Biochemist: The target is an HPr family phosphocarrier protein from Evansella.

Target sequence: MKEKTIIIPEPGLHPEAVSNLVQLAGTYVSSLTISYHGKTVDLKSILGVLSLGIPAGTEIKIIADGEDETDALENIADYFNKQKSA

Starting minibinder: SNEAEIRRNRRVLRIVGILEKTYRMLKSGEHDEEVKDEESKRRVKRQLRDTARELLKMPISPKIRRRIRRLLREI

The two are predicted to dock like this:
């Protein structure tokens, strides 16, 4: 089990960004959850992630547990970094 | 330019499709146990509406604009 703290870049986790994130998360075998303000949801669920209402500039935690947990965290973090470089 | 306009309309149309699909999933109630309470459903709906309203501020084709307004009436 591994976890990583990420600051949500502009323009935030709007529906298009969440759709892309959920699709990426779905390619991994590991359990993936996102934590925000004491609430945790399945990162592979677009409805779950949207229900959190996470704004840009917010710190969140991603928890990965499974055989590909390291690859999952690295690629998800890279996804957020690529949004920042725009 | 015409290239920028075409690219913008295509991206907006793709986003509208995501909004429509997400709303269908929310209405069905069959896909996500984590979104069962009314407050969570309202938060999802608010995000869909907010995104749709931001899209209407963009210079998009009348056909796309009408589709977004129809979606907003349903949410």
């Amino acid at each position: 089990m591994k976890e990583k703290t990420i600051i949500i870049p502009e323009p935030g986790l709007h529906p298009e960004a969440v759709s892309n994130l959920v699709q990426l998360a779905g390619t991994y075998v590991s359990s993936l959850t996102i934590s925000y303000h004491g609430k945790t949801v399945d990162l592979k669920s677009i409805l779950g992630v949207l229900s959190l209402g996470i704004p840009a500039g917010t710190e969140i935690k991603i928890i990965a547990d499974g055989e590909d947990e390291t690859d999952a965290l690295e690629n998800i973090a890279d996804y957020f970094n690529k949004q920042k470089s725009a | 330019s015409n290239e920028a306009e075409i690219r913008r309309n295509r991206r907006v149309l793709r986003i509208v499709g995501i909004l429509e699909k997400t709303y269908r999933m929310l209405k069905s109630g069959e896909h996500d146990e984590e979104v069962k309470d009314e407050e969570s459903k309202r938060r999802v709906k608010r995000q869909l509406r907010d995104t749709a309203r931001e899209l209407l501020k963009m210079p998009i084709s009348p056909k796309i604009r009408r589709r977004i307004r129809r979606l907003l009436r349903e949410i």

Structural biologist: All structures and outcomes here are computed predictions, not binding measurements.

Biochemist: Does the binder's hold weaken with valine in place of its Met25, proline for Arg43, phenylalanine for Gln47 and methionine for Thr51?

Structural biologist: Yes, the predicted hold weakens greatly. The original residues touch the target's Pro15, Ile46, Leu47, Leu50 and Ser51. The mutant cannot be placed reliably, so no single mutation takes the blame.

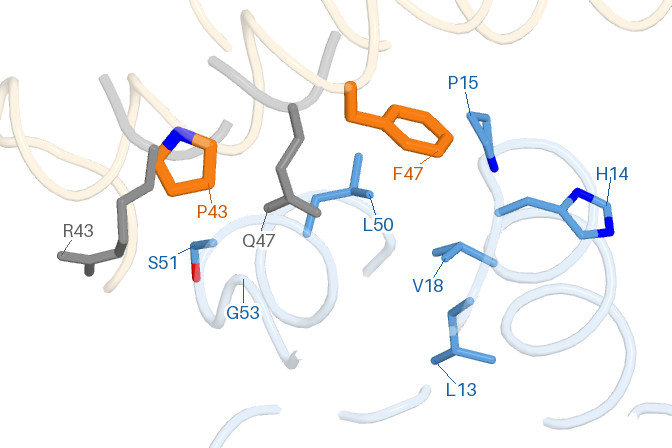
Phenylalanine for Gln47 and proline for Arg43 near target Leu50 and Ser51, with old side chains gray, new ones orange and target residues blue. In every panel, a dashed line is a polar contact in that particular model; only those that persist from model to model count as bonds in the text.

Biochemist: Stronger or weaker than the incumbent: threonine in place of Ile18 and isoleucine for Gln47?

Structural biologist: Weaker, as modelled. Thr18 only grazes target Pro15 and Ser19, where isoleucine fits snugly. Ile47 touches target Pro15 and Leu50 but lacks glutamine's hydrogen bond to the latter's backbone. Either loss could matter.

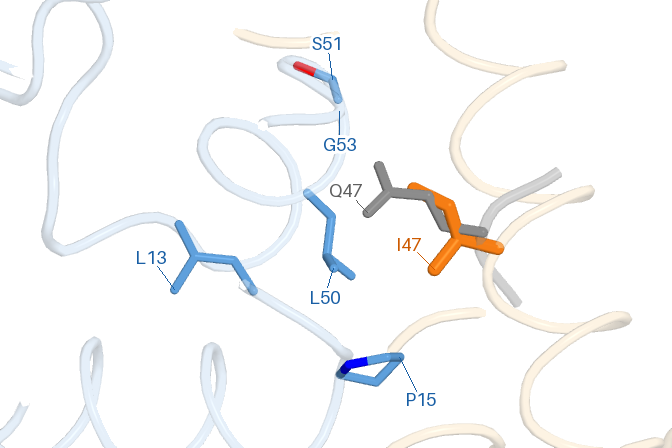
Isoleucine for Gln47, near target Pro15 and Leu50.

Biochemist: Good or bad for binding: leucine in place of Met25 and aspartate for Glu34?

Structural biologist: Good, by prediction, and this becomes the incumbent. Leu25 keeps target Leu47 but gives up Ile46. Asp34, like glutamate, touches target Val41 and hydrogen-bonds to the Asp42 backbone. These contacts don't explain the gain.

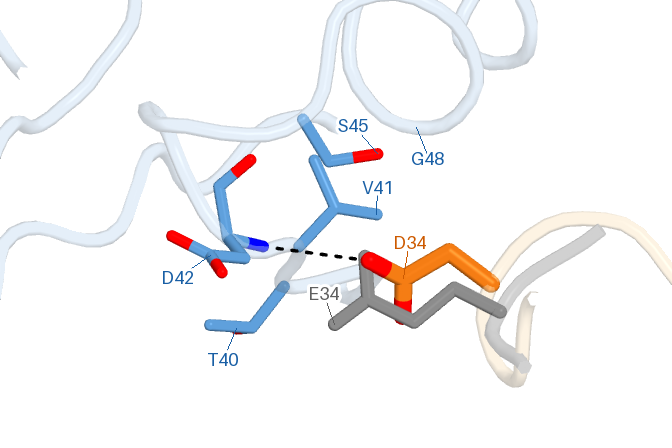
Aspartate for Glu34, near target Val41 and Asp42.

Biochemist: How does affinity change with leucine in place of Ile15, alanine for Leu26, arginine for Gln47 and phenylalanine for Leu48?

Structural biologist: Predicted affinity falls sharply, and no dependable complex emerges. Alanine may be too short to cover target Leu47 as Leu26 does, though its effect isn't isolated.

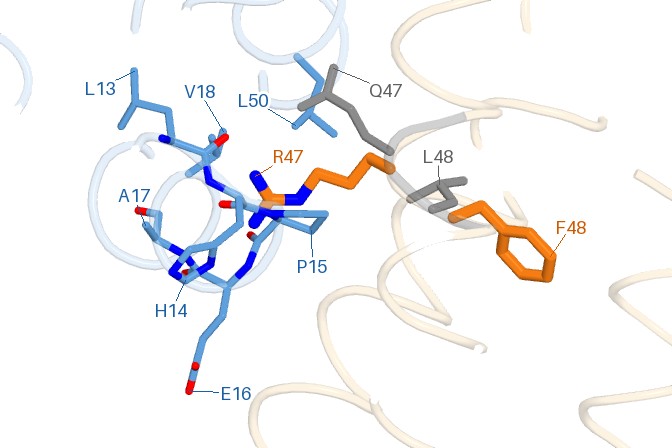
Arginine for Gln47 and phenylalanine for Leu48, overlaid on the earlier pose near target Pro15 and Leu50.

Biochemist: Is the hold reduced by phenylalanine in place of Arg11, valine for Leu25, asparagine for Asp32 and glutamate for Gln47?

Structural biologist: Yes, severely in the prediction, leaving the binder's position uncertain. One possible cause is that phenylalanine cannot reproduce Arg11's salt bridge to target Glu16.

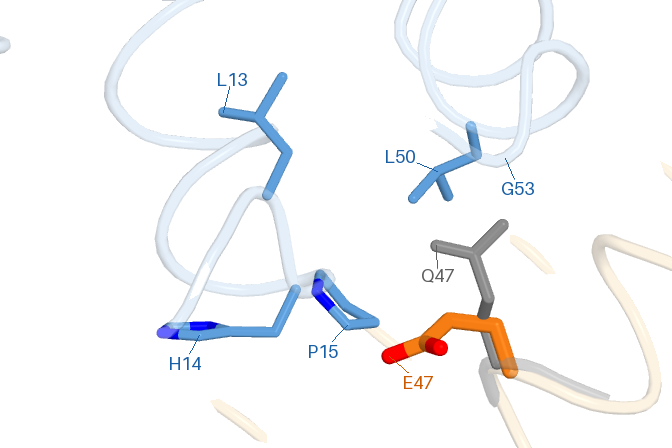
Glutamate for Gln47, overlaid on the earlier pose near target Pro15 and Leu50.

Biochemist: Is binding stronger or weaker with tyrosine in place of Ile18, phenylalanine for Leu25, asparagine for Asp34 and lysine for Arg43?

Structural biologist: Far weaker, as computed. Aromatic rings on the binder's first helix might crowd target Ser19 and Leu47, but there is no trustworthy arrangement to inspect.

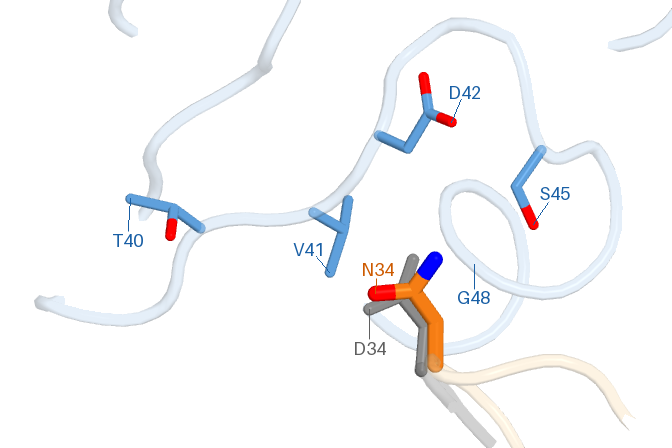
Asparagine for Asp34, near target Val41 and Asp42.

Biochemist: Good or bad: threonine in place of Ile15, arginine for Leu26, serine for Asp32 and glutamine for Asp34?

Structural biologist: Very bad for predicted binding. Thr15 gains a hydrogen bond to target Glu16 and Gln34 keeps aspartate's contacts, but Arg26 and Ser32 largely let go of target Leu47. Uncovering that hydrophobic side chain may be costly.

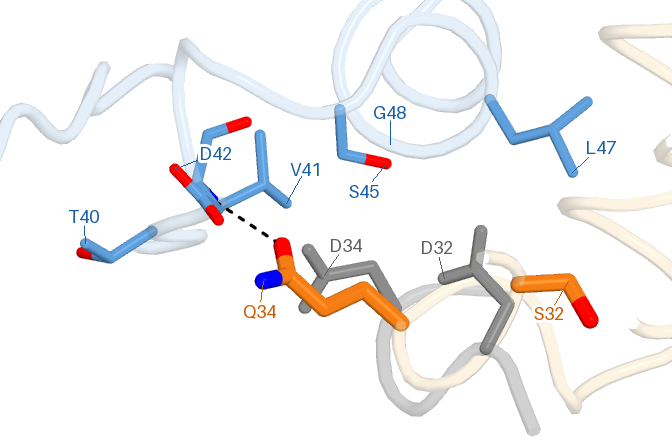
Glutamine for Asp34 and serine for Asp32, near target Asp42 and Leu47.

Biochemist: What does methionine in place of Thr22 do to affinity?

Structural biologist: It lowers the expected affinity. Threonine, on the first helix, only brushes the target, while methionine presses against its Pro15, Val18, Ile46 and Leu50. Added hydrophobic contact doesn't help here, perhaps because space is tight.

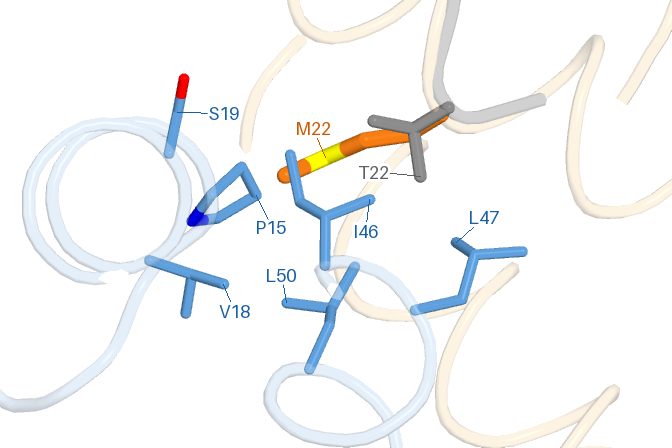
Methionine for Thr22, near target Pro15, Val18, Ile46 and Leu50.

Biochemist: Does the grip loosen with tyrosine in place of Leu25, phenylalanine for Leu26 and methionines for Val44 and Gln47?

Structural biologist: Yes, the modelled grip loosens drastically, with no reliable placement. The incumbent's residues rest against target Leu47, Leu50 and Ser51, where bulkier replacements may not fit.

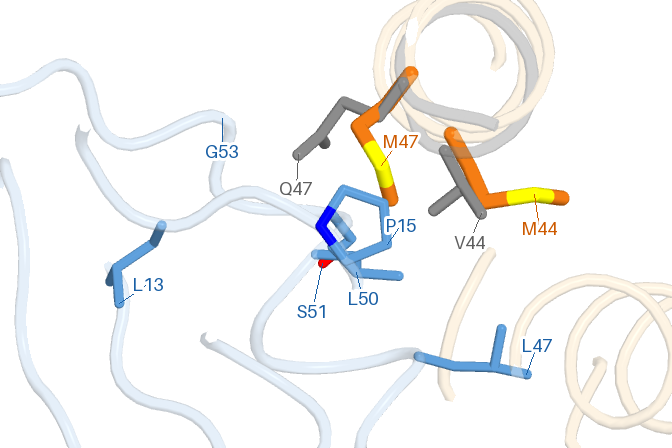
Methionines for Gln47 and Val44, overlaid on the earlier pose near target Leu50 and Ser51.

Biochemist: Stronger or weaker: proline in place of Glu38, alanine for Ser40, serine for Thr51 and leucine for Ser61?

Structural biologist: Stronger, by prediction, so all four carry forward. Binder Ser51 still meets target Pro15, Ala40 still skims target Ser51, and positions 38 and 61 make no lasting contact. Binder Asp34 trades target Val41 for a hydrogen bond to Ser45. No single mutation can be credited.

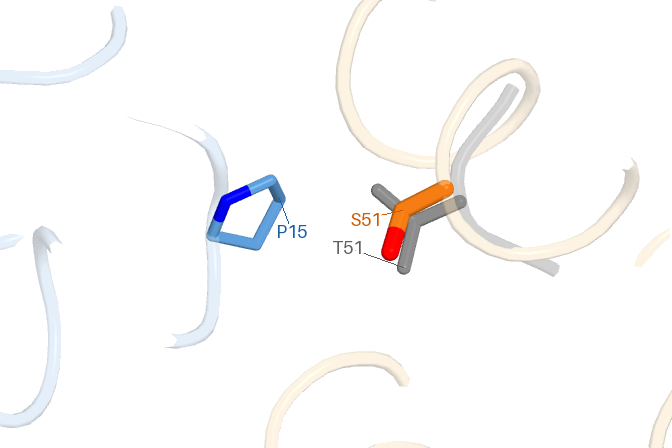
Serine for Thr51, near target Pro15.

Biochemist: Good or bad for binding: serine in place of Gln47?

Structural biologist: Good, as computed, making this the incumbent. Serine gives up glutamine's packing and backbone hydrogen bond at target Leu50, while binder Ile18 gains contact with target Pro15. A smaller residue on the second helix may let the first settle closer.

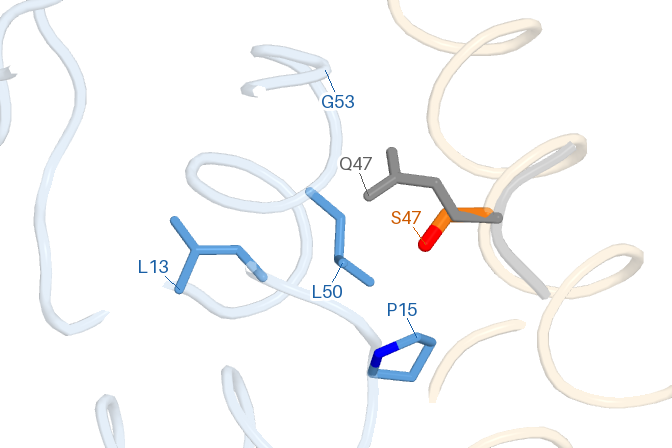
Serine for Gln47, near target Pro15 and Leu50.

Biochemist: How does affinity respond to lysine in place of Arg11, arginine for Ile15, proline for Asp34 and glutamine for Leu48?

Structural biologist: Predicted affinity drops steeply. Arg15 gains a salt bridge to target Glu16, but Lys11 loses one. Pro34 cannot hydrogen-bond to target Ser45 as aspartate does, and polar Gln48 scarcely reaches target Pro15, which leucine covers.

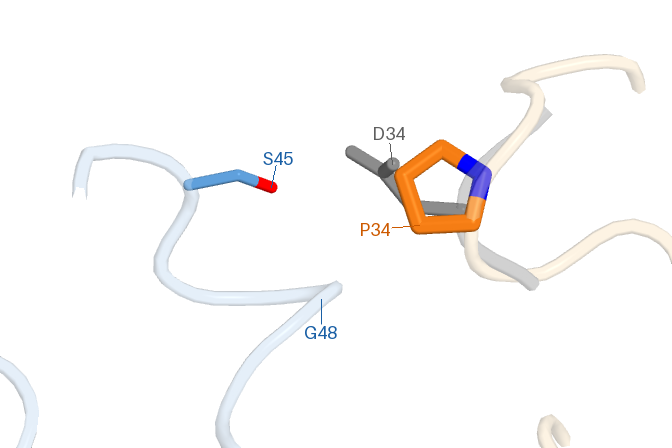
Proline for Asp34, near target Ser45 and Gly48.

Biochemist: Do lysine in place of Leu26 and serine for Arg43 reduce the hold?

Structural biologist: Yes, the predicted hold is much reduced. Lys26 withdraws from target Leu47, a poor partner for a charge. Ser43 escapes arginine's repulsion with target Lys39 but loses the hydrogen bond to target Ser51's backbone.

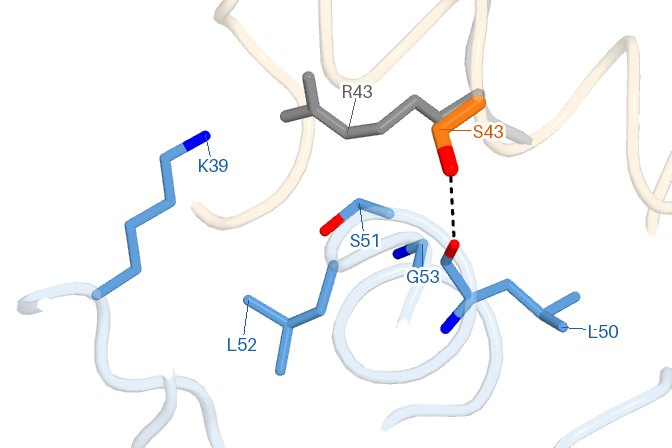
Serine for Arg43, near target Lys39 and Ser51.

Biochemist: Stronger or weaker with proline in place of Ile15 and asparagine for Ile18?

Structural biologist: Much weaker, as modelled. Asn18 loses isoleucine's fit against target Pro15 and Ser19. The new proline still touches target Glu16 but may distort the first helix, where Arg11 loses its salt bridge.

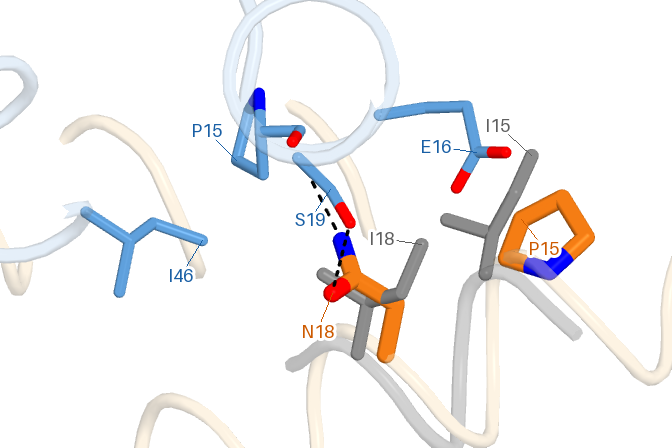
Asparagine for Ile18 and proline for Ile15, near target Pro15, Glu16 and Ser19.

Biochemist: Good or bad: alanines in place of Val12 and Leu61, glutamate for Leu25 and serine for Ala40?

Structural biologist: Neither; predicted binding is about equal, and the incumbent stays. Glu25 still lies against target Leu47, presumably using its carbon stem. Ser40 adds a hydrogen bond to target Lys39, and neither new alanine engages the target.

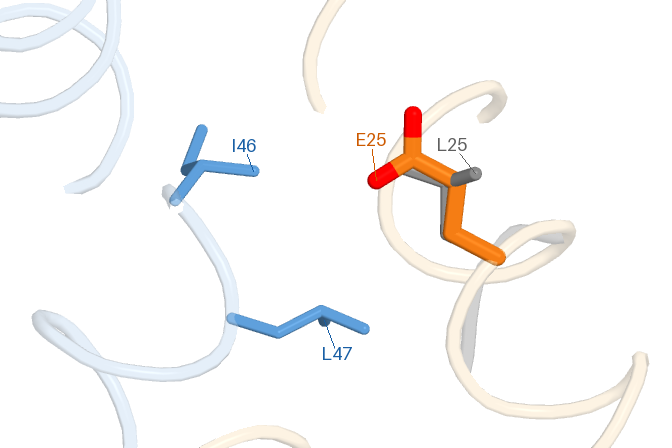
Glutamate for Leu25, near target Ile46 and Leu47.

Biochemist: How do alanine in place of Leu25 and threonine for Val44 change affinity?

Structural biologist: Expected affinity falls a long way. Ala25 hardly reaches target Leu47, while Thr44 keeps target Leu50 but loses Ser51. Binder Asp34's hydrogen bond also disappears. Thinner hydrophobic cover is a plausible cause.

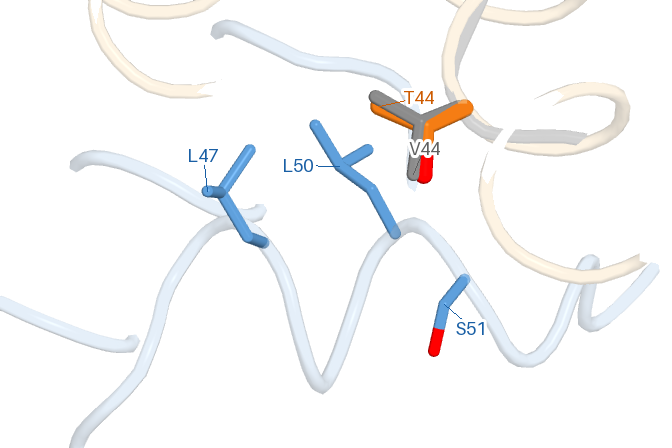
Threonine for Val44, near target Leu47, Leu50 and Ser51.

Biochemist: Which design comes out best?

Structural biologist: The one carrying Leu25, Asp34, Pro38, Ala40, Ser47, Ser51 and Leu61. It is predicted to bind far better than the start, with a confidently modelled interface.

Final sequence: SNEAEIRRNRRVLRIVGILEKTYRLLKSGEHDEDVKDPEAKRRVKRSLRDSARELLKMPILPKIRRRIRRLLREI

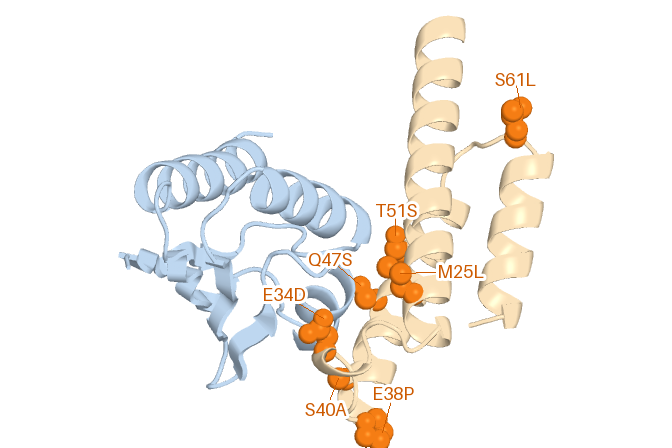
The final complex, with the target pale blue, the binder pale orange and side chains differing from the start as orange spheres.

Biochemist: What does this target want from a binder?

Structural biologist: The predictions favor aliphatic side chains over two patches: binder Ile18, Leu19 and Leu48 around target Pro15, and binder Leu25, Leu26, Val35 and Val44 along target Leu47 and Leu50, although position 25 appears to tolerate glutamate. Polar contacts flank these, with binder Arg11 and Arg14 pairing with target Glu16, the loop's Asp34 bonding to target Ser45, and binder Arg43 to target Ser51's backbone.

They also favor modest size in places: serine over glutamine at binder position 47, and threonine over methionine at 22. On the less certain evidence of combined mutations, they disfavor polar residues at 18, positive charges at 26, added aromatic bulk at the interface, and proline within the contacting helical turns.